Engineer: The target is an acyl-CoA thioesterase domain-containing protein from Rhodococcus.

Target sequence: MATPPEFDVWIRLLTDLDFTAQERAAVLLDALPPGLFATLTMPVAIPTIEFTAHFTPEHLTADPRTLSPWYRLRHGTAWATDTLCVDESELFDSTGRLAARARQLRRILS

Starting minibinder: HRPVDFTIEMPPANEDPEDPSVPKTQLRVRIEEIDGEPYVVIRRKDPDGNVSEVFRAKVEAILNGDRPEIEELNRATGFSGSMIAYLIRRFYLQ

Computed backbone of the complex, before any changes:
């Protein structure tokens, strides 16, 4: 059975840096390897060409100190060709509400 | 300017993330001085506690978007070069 090209994890940022809520969410959305890595048996460079994130209103203005540090991140490859792929990510807060979404266009290097 | 030093923690999805006894994978991103020059260094701590360095590159190479360093960053971690460059400008170069 093939492994789906996706990750589903709990994730949090441990830091004393003064990240905004948007910065925290963006870093977490970018932290996982490409979804395709779940299906690969060897490392391949899949650098990001474009990264776009959209945040719910709460994360546009929230003080991150008022939020639980834990998120649930669903991250995977939506489609791929020999040379390109698109990863899509959903970041949910500790209560299960959507905090942010991201889409990444990546180049597959061989 | 402010040092960059942060850790991302990823417990298994099927465990209670608040349970301190659950082993967790961590990625730590730091700017360190090596031979008088600033480097981005990324270390991974696996659930059994072993720590390994998975990436290092000069800060200047990341800011310039030099392809060999960006390709190695993506091979070793999930981070985009633009994300790391943003954090350098936001914190280290301030």
């Amino acid at each position: 059975m093939a492994t789906p090209p996706e990750f589903d994890v709990w994730i949090r940022l441990l830091t004393d840096l003064d990240f905004t809520a948007q910065e925290r969410a963006a870093v977490l959305l970018d932290a996982l390897p490409p979804g395709l890595f779940a299906t690969l048996t060897m490392p391949v460079a899949i650098p990001t060409i474009e990264f776009t994130a959209h945040f719910t209103p709460e994360h546009l203005t929230a003080d991150p100190r008022t939020l639980s540090p834990w998120y649930r991140l669903r991250h995977g490859t939506a489609w791929a060709t020999d040379t390109l792929c698109v990863d899509e990510s959903e970041l949910f807060d500790s209560t299960g509400r959507l905090a942010a979404r991201a889409r990444q266009l990546r180049r597959i290097l061989s | 300017h402010r040092p960059v030093d942060f850790t991302i923690e990823m417990p298994p999805a099927n465990e209670d993330p608040e349970d301190p006894s659950v082993p967790k994978t961590q990625l730590r991103v730091r700017i360190e001085e090596i031979d008088g020059e600033p480097y981005v260094v990324i270390r991974r701590k696996d659930p059994d506690g072993n720590v390994s360095e998975v990436f290092r590159a000069k800060v200047e190479a990341i800011l310039n978007g030099d392809r060999p360093e960006i390709e190695e960053l993506n091979r070793a971690t999930g981070f985009s070069g633009s994300m790391i460059a943003y954090l350098i400008r936001r914190f280290y170069l301030q």

Analyst: All structures and binding effects here are computed, not measured.

Engineer: The binder's E9 pairs backbones with the target's R12, forms a salt bridge to it, and packs against R12, L14 and W70. What happens to affinity with E9→Q?

Analyst: Predicted affinity falls sharply, and no reliable pose emerges. Glutamine has a similar size but no charge, so the salt bridge probably matters. The starting design remains the current lead.

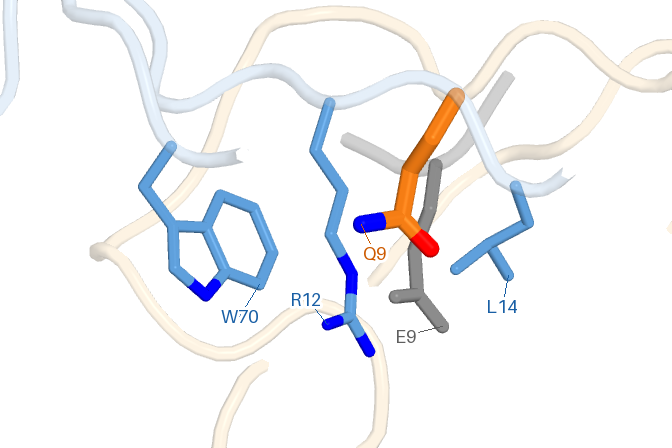
E9→Q overlaid on the earlier pose near target R12, L14 and W70, with the old side chain gray, the new one orange and target residues blue. Only one of the repeated predictions is pictured each time, with dashes for its possible hydrogen bonds; the text counts only contacts that most of the models share.

Engineer: The binder's S82, in its second helix, has no consistent target contact. How does S82→P change affinity?

Analyst: It probably raises it, and this becomes the current lead. Proline makes no consistent contact either, though the binder's I8 gains the target's A31 and other contacts shift. It may help by stiffening the start of the helix.

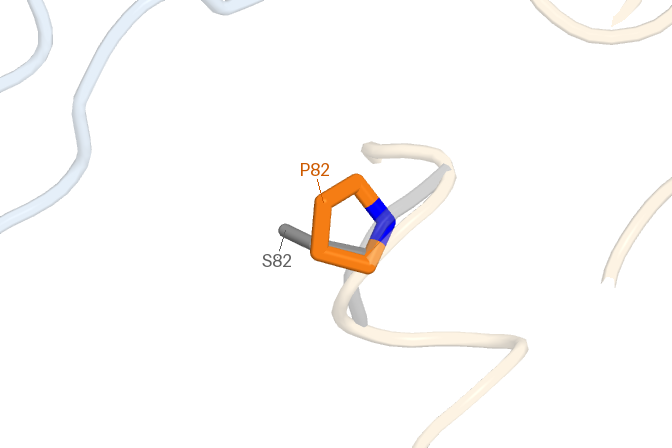
S82→P, with no target residue close enough to draw.

Engineer: The binder's E9 still holds the target's R12 and L14. Is E9→A stronger, weaker or no change?

Analyst: Much weaker, by prediction. The binder sits differently, with A9 pairing backbones with the target's W10. Losing the salt bridge may leave the strand free to slip.

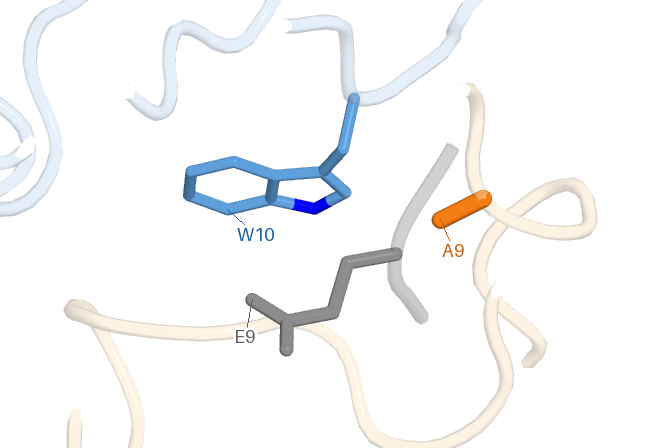
E9→A near target W10, with the old binder overlaid on the new pose.

Engineer: The next trial is R2→K + D5→N + E9→D + F91→L. On the target, R2 forms a salt bridge with D18, D5 hydrogen-bonds to T15, E9 holds R12, and F91 packs against L17, D18 and F19. What does this do to affinity?

Analyst: It lowers predicted affinity greatly. N5 keeps its bond and D9 its salt bridge, but K2 only grazes the target's D16, and L91 retains just L17. Keeping the charge at position 9 isn't enough here, though no single swap can be blamed.

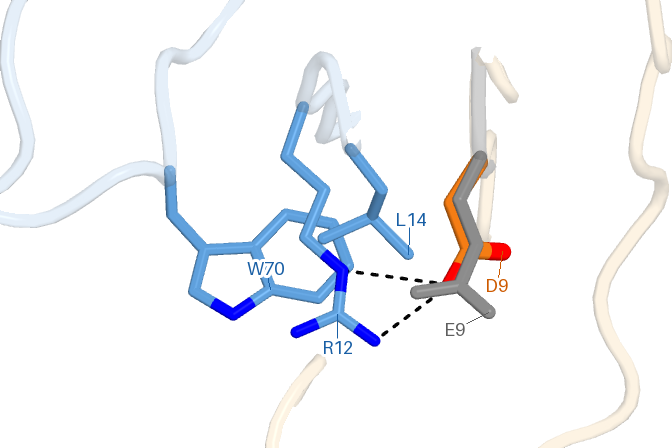
E9→D beside target R12, L14 and W70.

Engineer: What happens with E9→K, which reverses the binder's charge facing the target's R12?

Analyst: Predicted affinity falls steeply. The pose changes, with K9 pairing with the target's W10 and lying against W10 and W70. R12 plausibly repels lysine. Every replacement so far points to glutamate, so E9 stays.

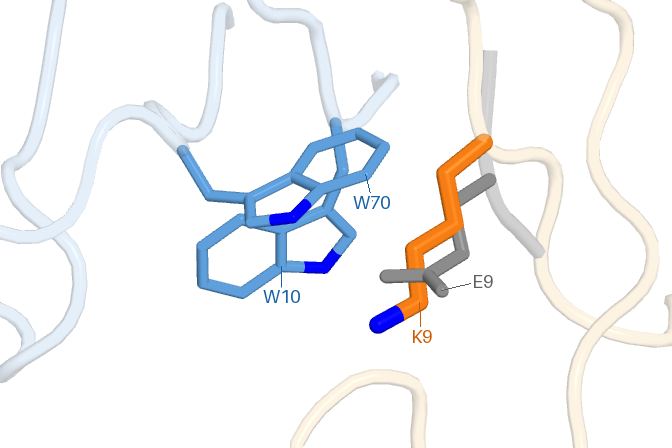
E9→K near target W10 and W70, with the old binder overlaid on the new pose.

Engineer: On the target, the binder's P17 touches W10 and W70, K24 touches W70, S80 hydrogen-bonds to D30, and R90 forms salt bridges with D18 and E23. How does P17→T + K24→R + S80→T + R90→I change affinity?

Analyst: It probably lowers it a great deal, and the model finds no dependable pose. Several contact regions change at once, so the cause can't be isolated.

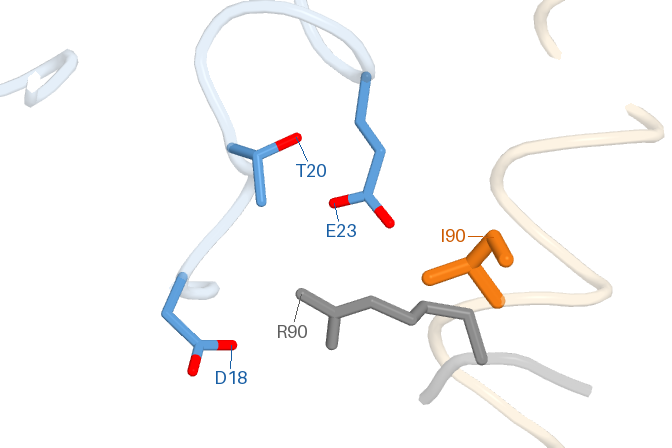
R90→I overlaid on the earlier pose near target D18, T20 and E23.

Engineer: The binder's loop residue E18 hydrogen-bonds to the target's W70. Is E18→D stronger, weaker or no change?

Analyst: No real change is predicted. The shorter aspartate only brushes W70, suggesting that the bond contributes little. The current lead stands.

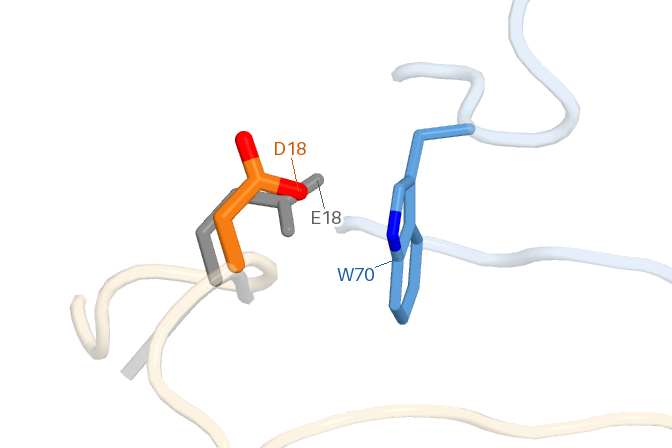
E18→D beside target W70.

Engineer: What does R90→S do on its own, given that binder arginine's salt bridges to the target's D18 and E23?

Analyst: Nothing meaningful; predicted affinity holds steady, and the swap isn't kept. Serine loses contact, but the binder's R2 moves its salt bridge from D18 to E23, which may compensate.

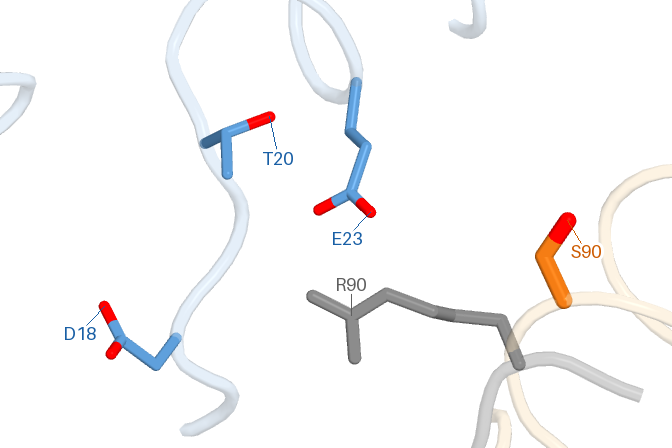
R90→S near target D18, T20 and E23.

Engineer: The binder's F6, on its first strand, packs against the target's L13 and F19. What happens with F6→W?

Analyst: Computed affinity holds steady. Tryptophan touches the same residues, so this hydrophobic patch seems to accept a larger ring without rewarding it. F6 stays.

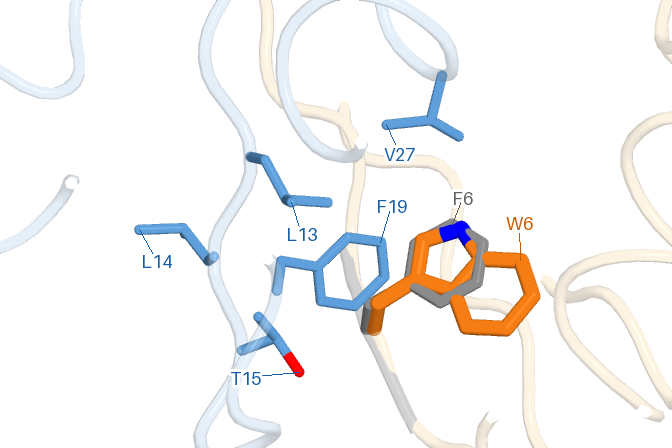
F6→W among target L13, L14, T15, F19 and V27.

Engineer: The binder's R67 grazes the target's L109, and G78 grazes D30 through P33 and R106. M83 packs against the target's A26, V27 and D30, and Y86 hydrogen-bonds to E23. How does R67→Y + G78→K + M83→F + Y86→D change affinity?

Analyst: It probably lowers it severely, leaving no trustworthy pose. Added bulk at 78 or 83 could crowd the target, and D86 could repel E23, but the trial doesn't separate these possibilities.

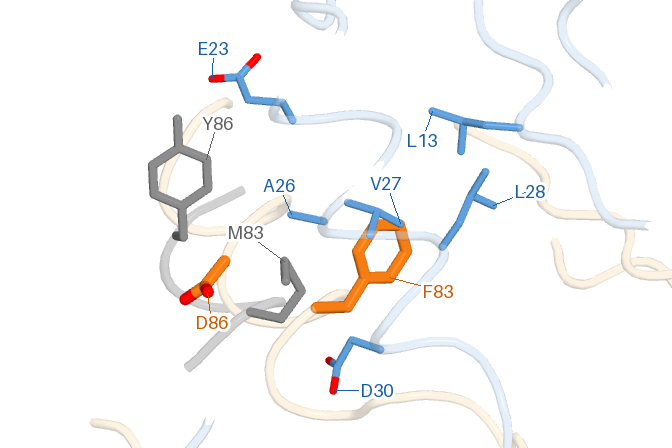
M83→F and Y86→D overlaid on the earlier pose near target E23, A26, V27 and D30.

Engineer: The binder's F91, on the second helix, rests against the target's L17, D18 and F19. Is F91→N stronger, weaker or no change?

Analyst: Weaker, in the prediction. Asparagine makes no lasting contact, and the binder's R90 loses its salt bridge to D18. A small polar group probably can't cover L17 and F19 as the ring does.

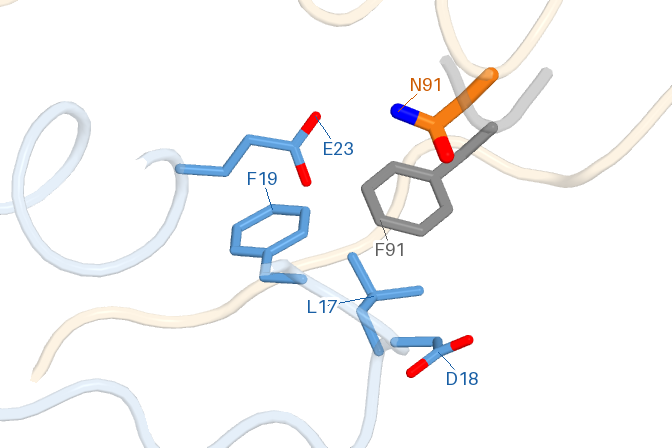
F91→N near target L17, D18, F19 and E23.

Engineer: The binder's P11, in the first strand, packs against the target's W10 and W70. What does P11→V do to affinity?

Analyst: It raises predicted affinity, giving a new current lead. Valine gives up W70 but still packs against W10 and now pairs backbones with it. Proline lacks a backbone NH, while valine supplies one and suits strands, which likely explains the gain.

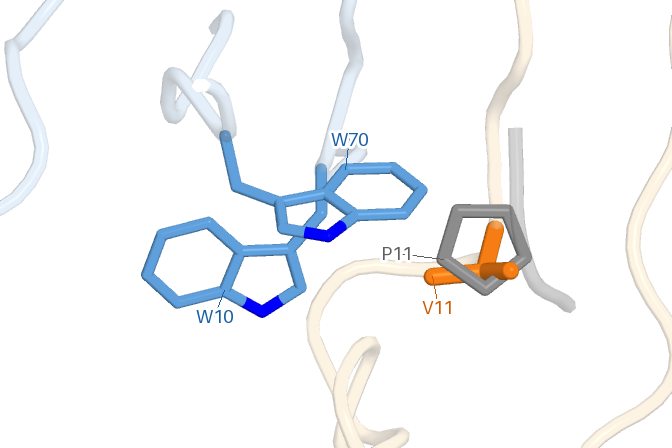
P11→V beside target W10 and W70.

Engineer: The binder's E53, in its fourth strand, has no regular target contact. What happens with E53→P?

Analyst: Predicted affinity holds steady. Proline doesn't engage the target either, so the position appears to matter little to the interface. The swap isn't kept.

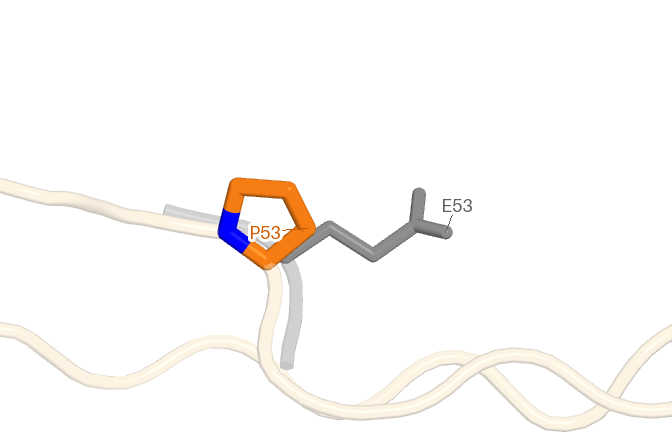
E53→P, with no target residue within drawing range.

Engineer: The binder's T7 hydrogen-bonds with the target's L14 and T15, while loop residue A76 has no consistent contact. S80 hydrogen-bonds to the target's D30 and touches T48, and M83 packs against A26, V27, D30 and F51. How does T7→I + A76→P + S80→D + M83→V change affinity?

Analyst: It probably raises it, and all four swaps enter the current lead. I7 keeps the pairing with L14. P76 packs against the target's P34, F37 and I46, while D80 leaves D30 to touch P47 and bond to T48's backbone. V83 retains all but A26. The binder's T77 and F79 also gain backbone hydrogen bonds to the target's R106 and D30, respectively. Proline's new hydrophobic contact is an attractive explanation, but the credit belongs to the group.

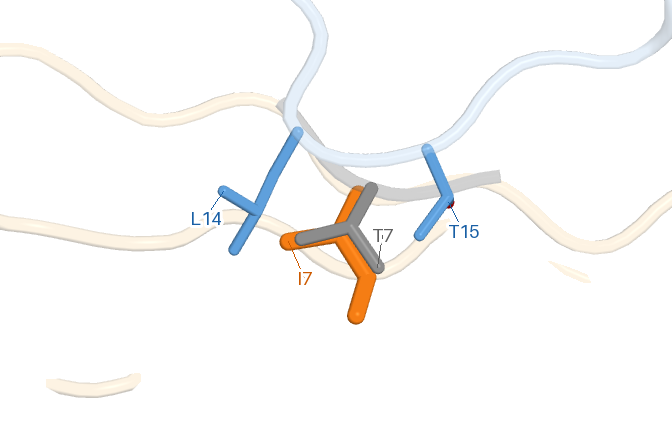
T7→I beside target L14 and T15.

Engineer: Now D5→S + I7→T + P76→S + P82→M. On the target, D5 grazes T15 and L17, I7 holds L14 and T15, P76 sits on P34, F37 and I46, and P82 now packs against T48, I49 and F51. Stronger, weaker or no change?

Analyst: A weaker binder is predicted. S5 bonds to T15, but T7 keeps only its backbone pairing with L14, and S76 and M82 lose contact. The binder's T77 and F79 lose their new bonds too. The prolines may hold that region in shape, though neither is isolated here.

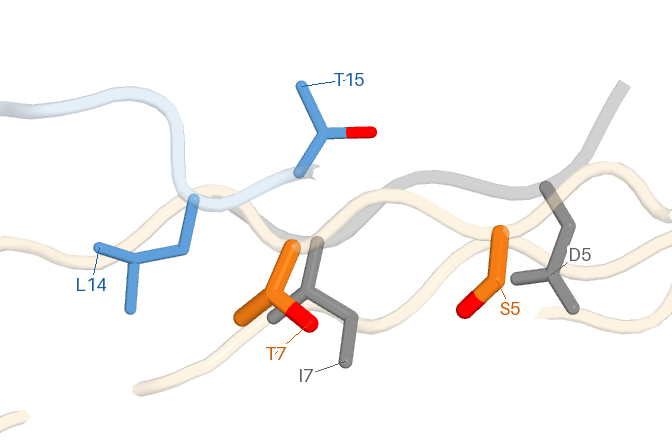
I7→T and D5→S near target L14 and T15.

Engineer: The binder's R2 now only skims the target's L17. What does R2→E do to affinity?

Analyst: Nothing meaningful in the prediction. Glutamate makes no stable contact, and with so little to lose, the charge reversal seems tolerated. R2 stays.

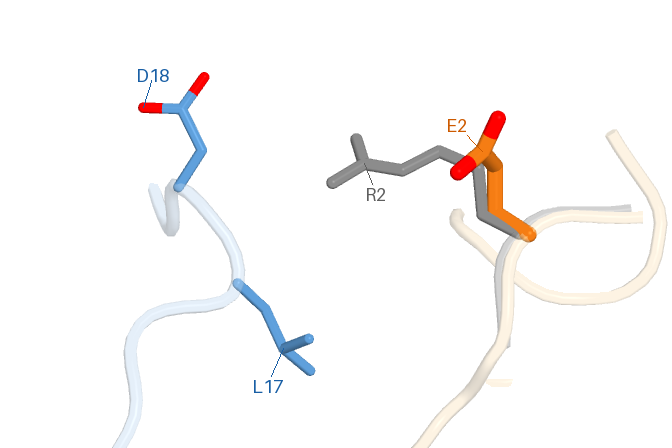
R2→E near target L17 and D18.

Engineer: On the target, the binder's R2 lightly touches L17, E18 skims S68 and W70, Q26 grazes L14, and P76 packs against P34, F37 and I46. What happens with R2→T + E18→Q + Q26→R + P76→E?

Analyst: Predicted affinity falls. T2 and Q18 remain marginal, R26 brings a positive charge near the target's R12, and E76 leaves the hydrophobic patch. Either repulsion or lost packing could contribute. Both trials that remove P76 fare worse, but both carry other swaps.

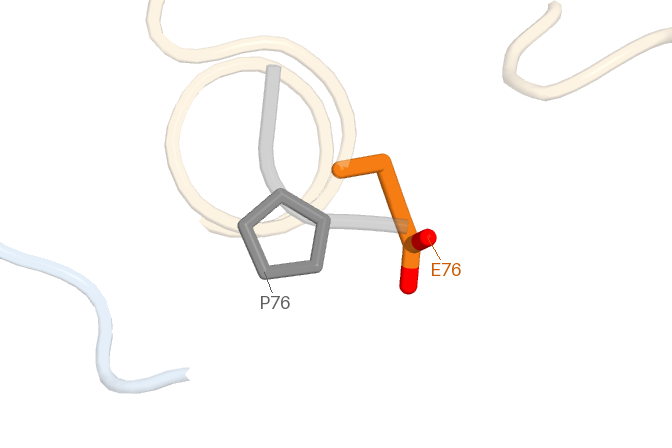
P76→E with the old binder overlaid on the new pose and no target residue near enough to draw.

Engineer: The binder's P12 lightly contacts the target's D8, V9 and W10. How does P12→N change affinity?

Analyst: It probably leaves it unchanged, so the current lead stands. Asparagine brushes the same residues. Unlike the swap at position 11, it adds no backbone pairing, which may be why nothing is gained.

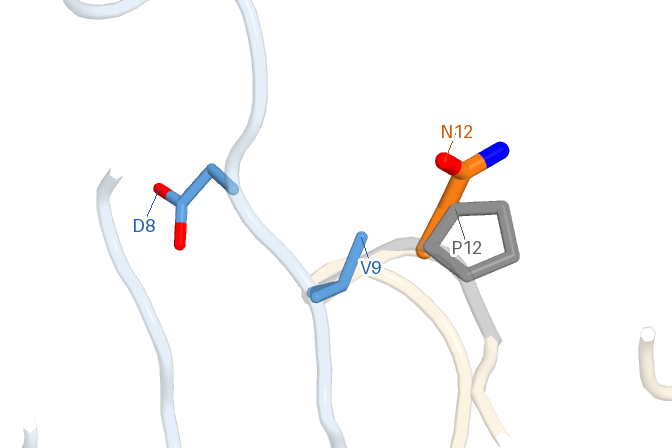
P12→N beside target D8 and V9.

Engineer: Which design is best overall?

Analyst: The current lead, carrying T7→I + P11→V + A76→P + S80→D + P82 in place of S82 + M83→V. It is predicted to bind far better than the start, with a confidently modelled interface.

Final sequence: HRPVDFIIEMVPANEDPEDPSVPKTQLRVRIEEIDGEPYVVIRRKDPDGNVSEVFRAKVEAILNGDRPEIEELNRPTGFDGPVIAYLIRRFYLQ

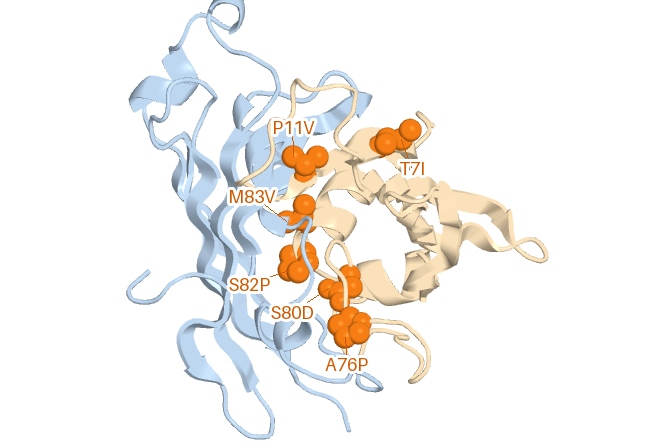
The final complex, with the target pale blue, the binder pale orange and side chains that differ from the start as orange spheres.

Engineer: What does this target want from a binder?

Analyst: The predictions favor a strand that pairs with the target's W10, R12 and L14. On the binder, that means glutamate at 9 facing R12 and a strand-friendly residue with a backbone NH, such as valine, at 11. They also favor aromatics at binder positions 6 and 91, covering the target's L13, L17 and F19.

Along the binder's loop and second helix, they favor proline at 82 and, as a set with I7, P76, D80 and V83. These put nonpolar side chains against the target's F37, I46, V27 and F51, and a hydrogen bond at T48. Binder positions 2, 12, 18, 53 and 90 tolerate the single swaps tried.

The predictions argue against removing or reversing the charge at binder position 9, or putting a small polar residue at 91. With less certainty, they also discourage polar replacements for P76 and extra positive charge near the target's R12.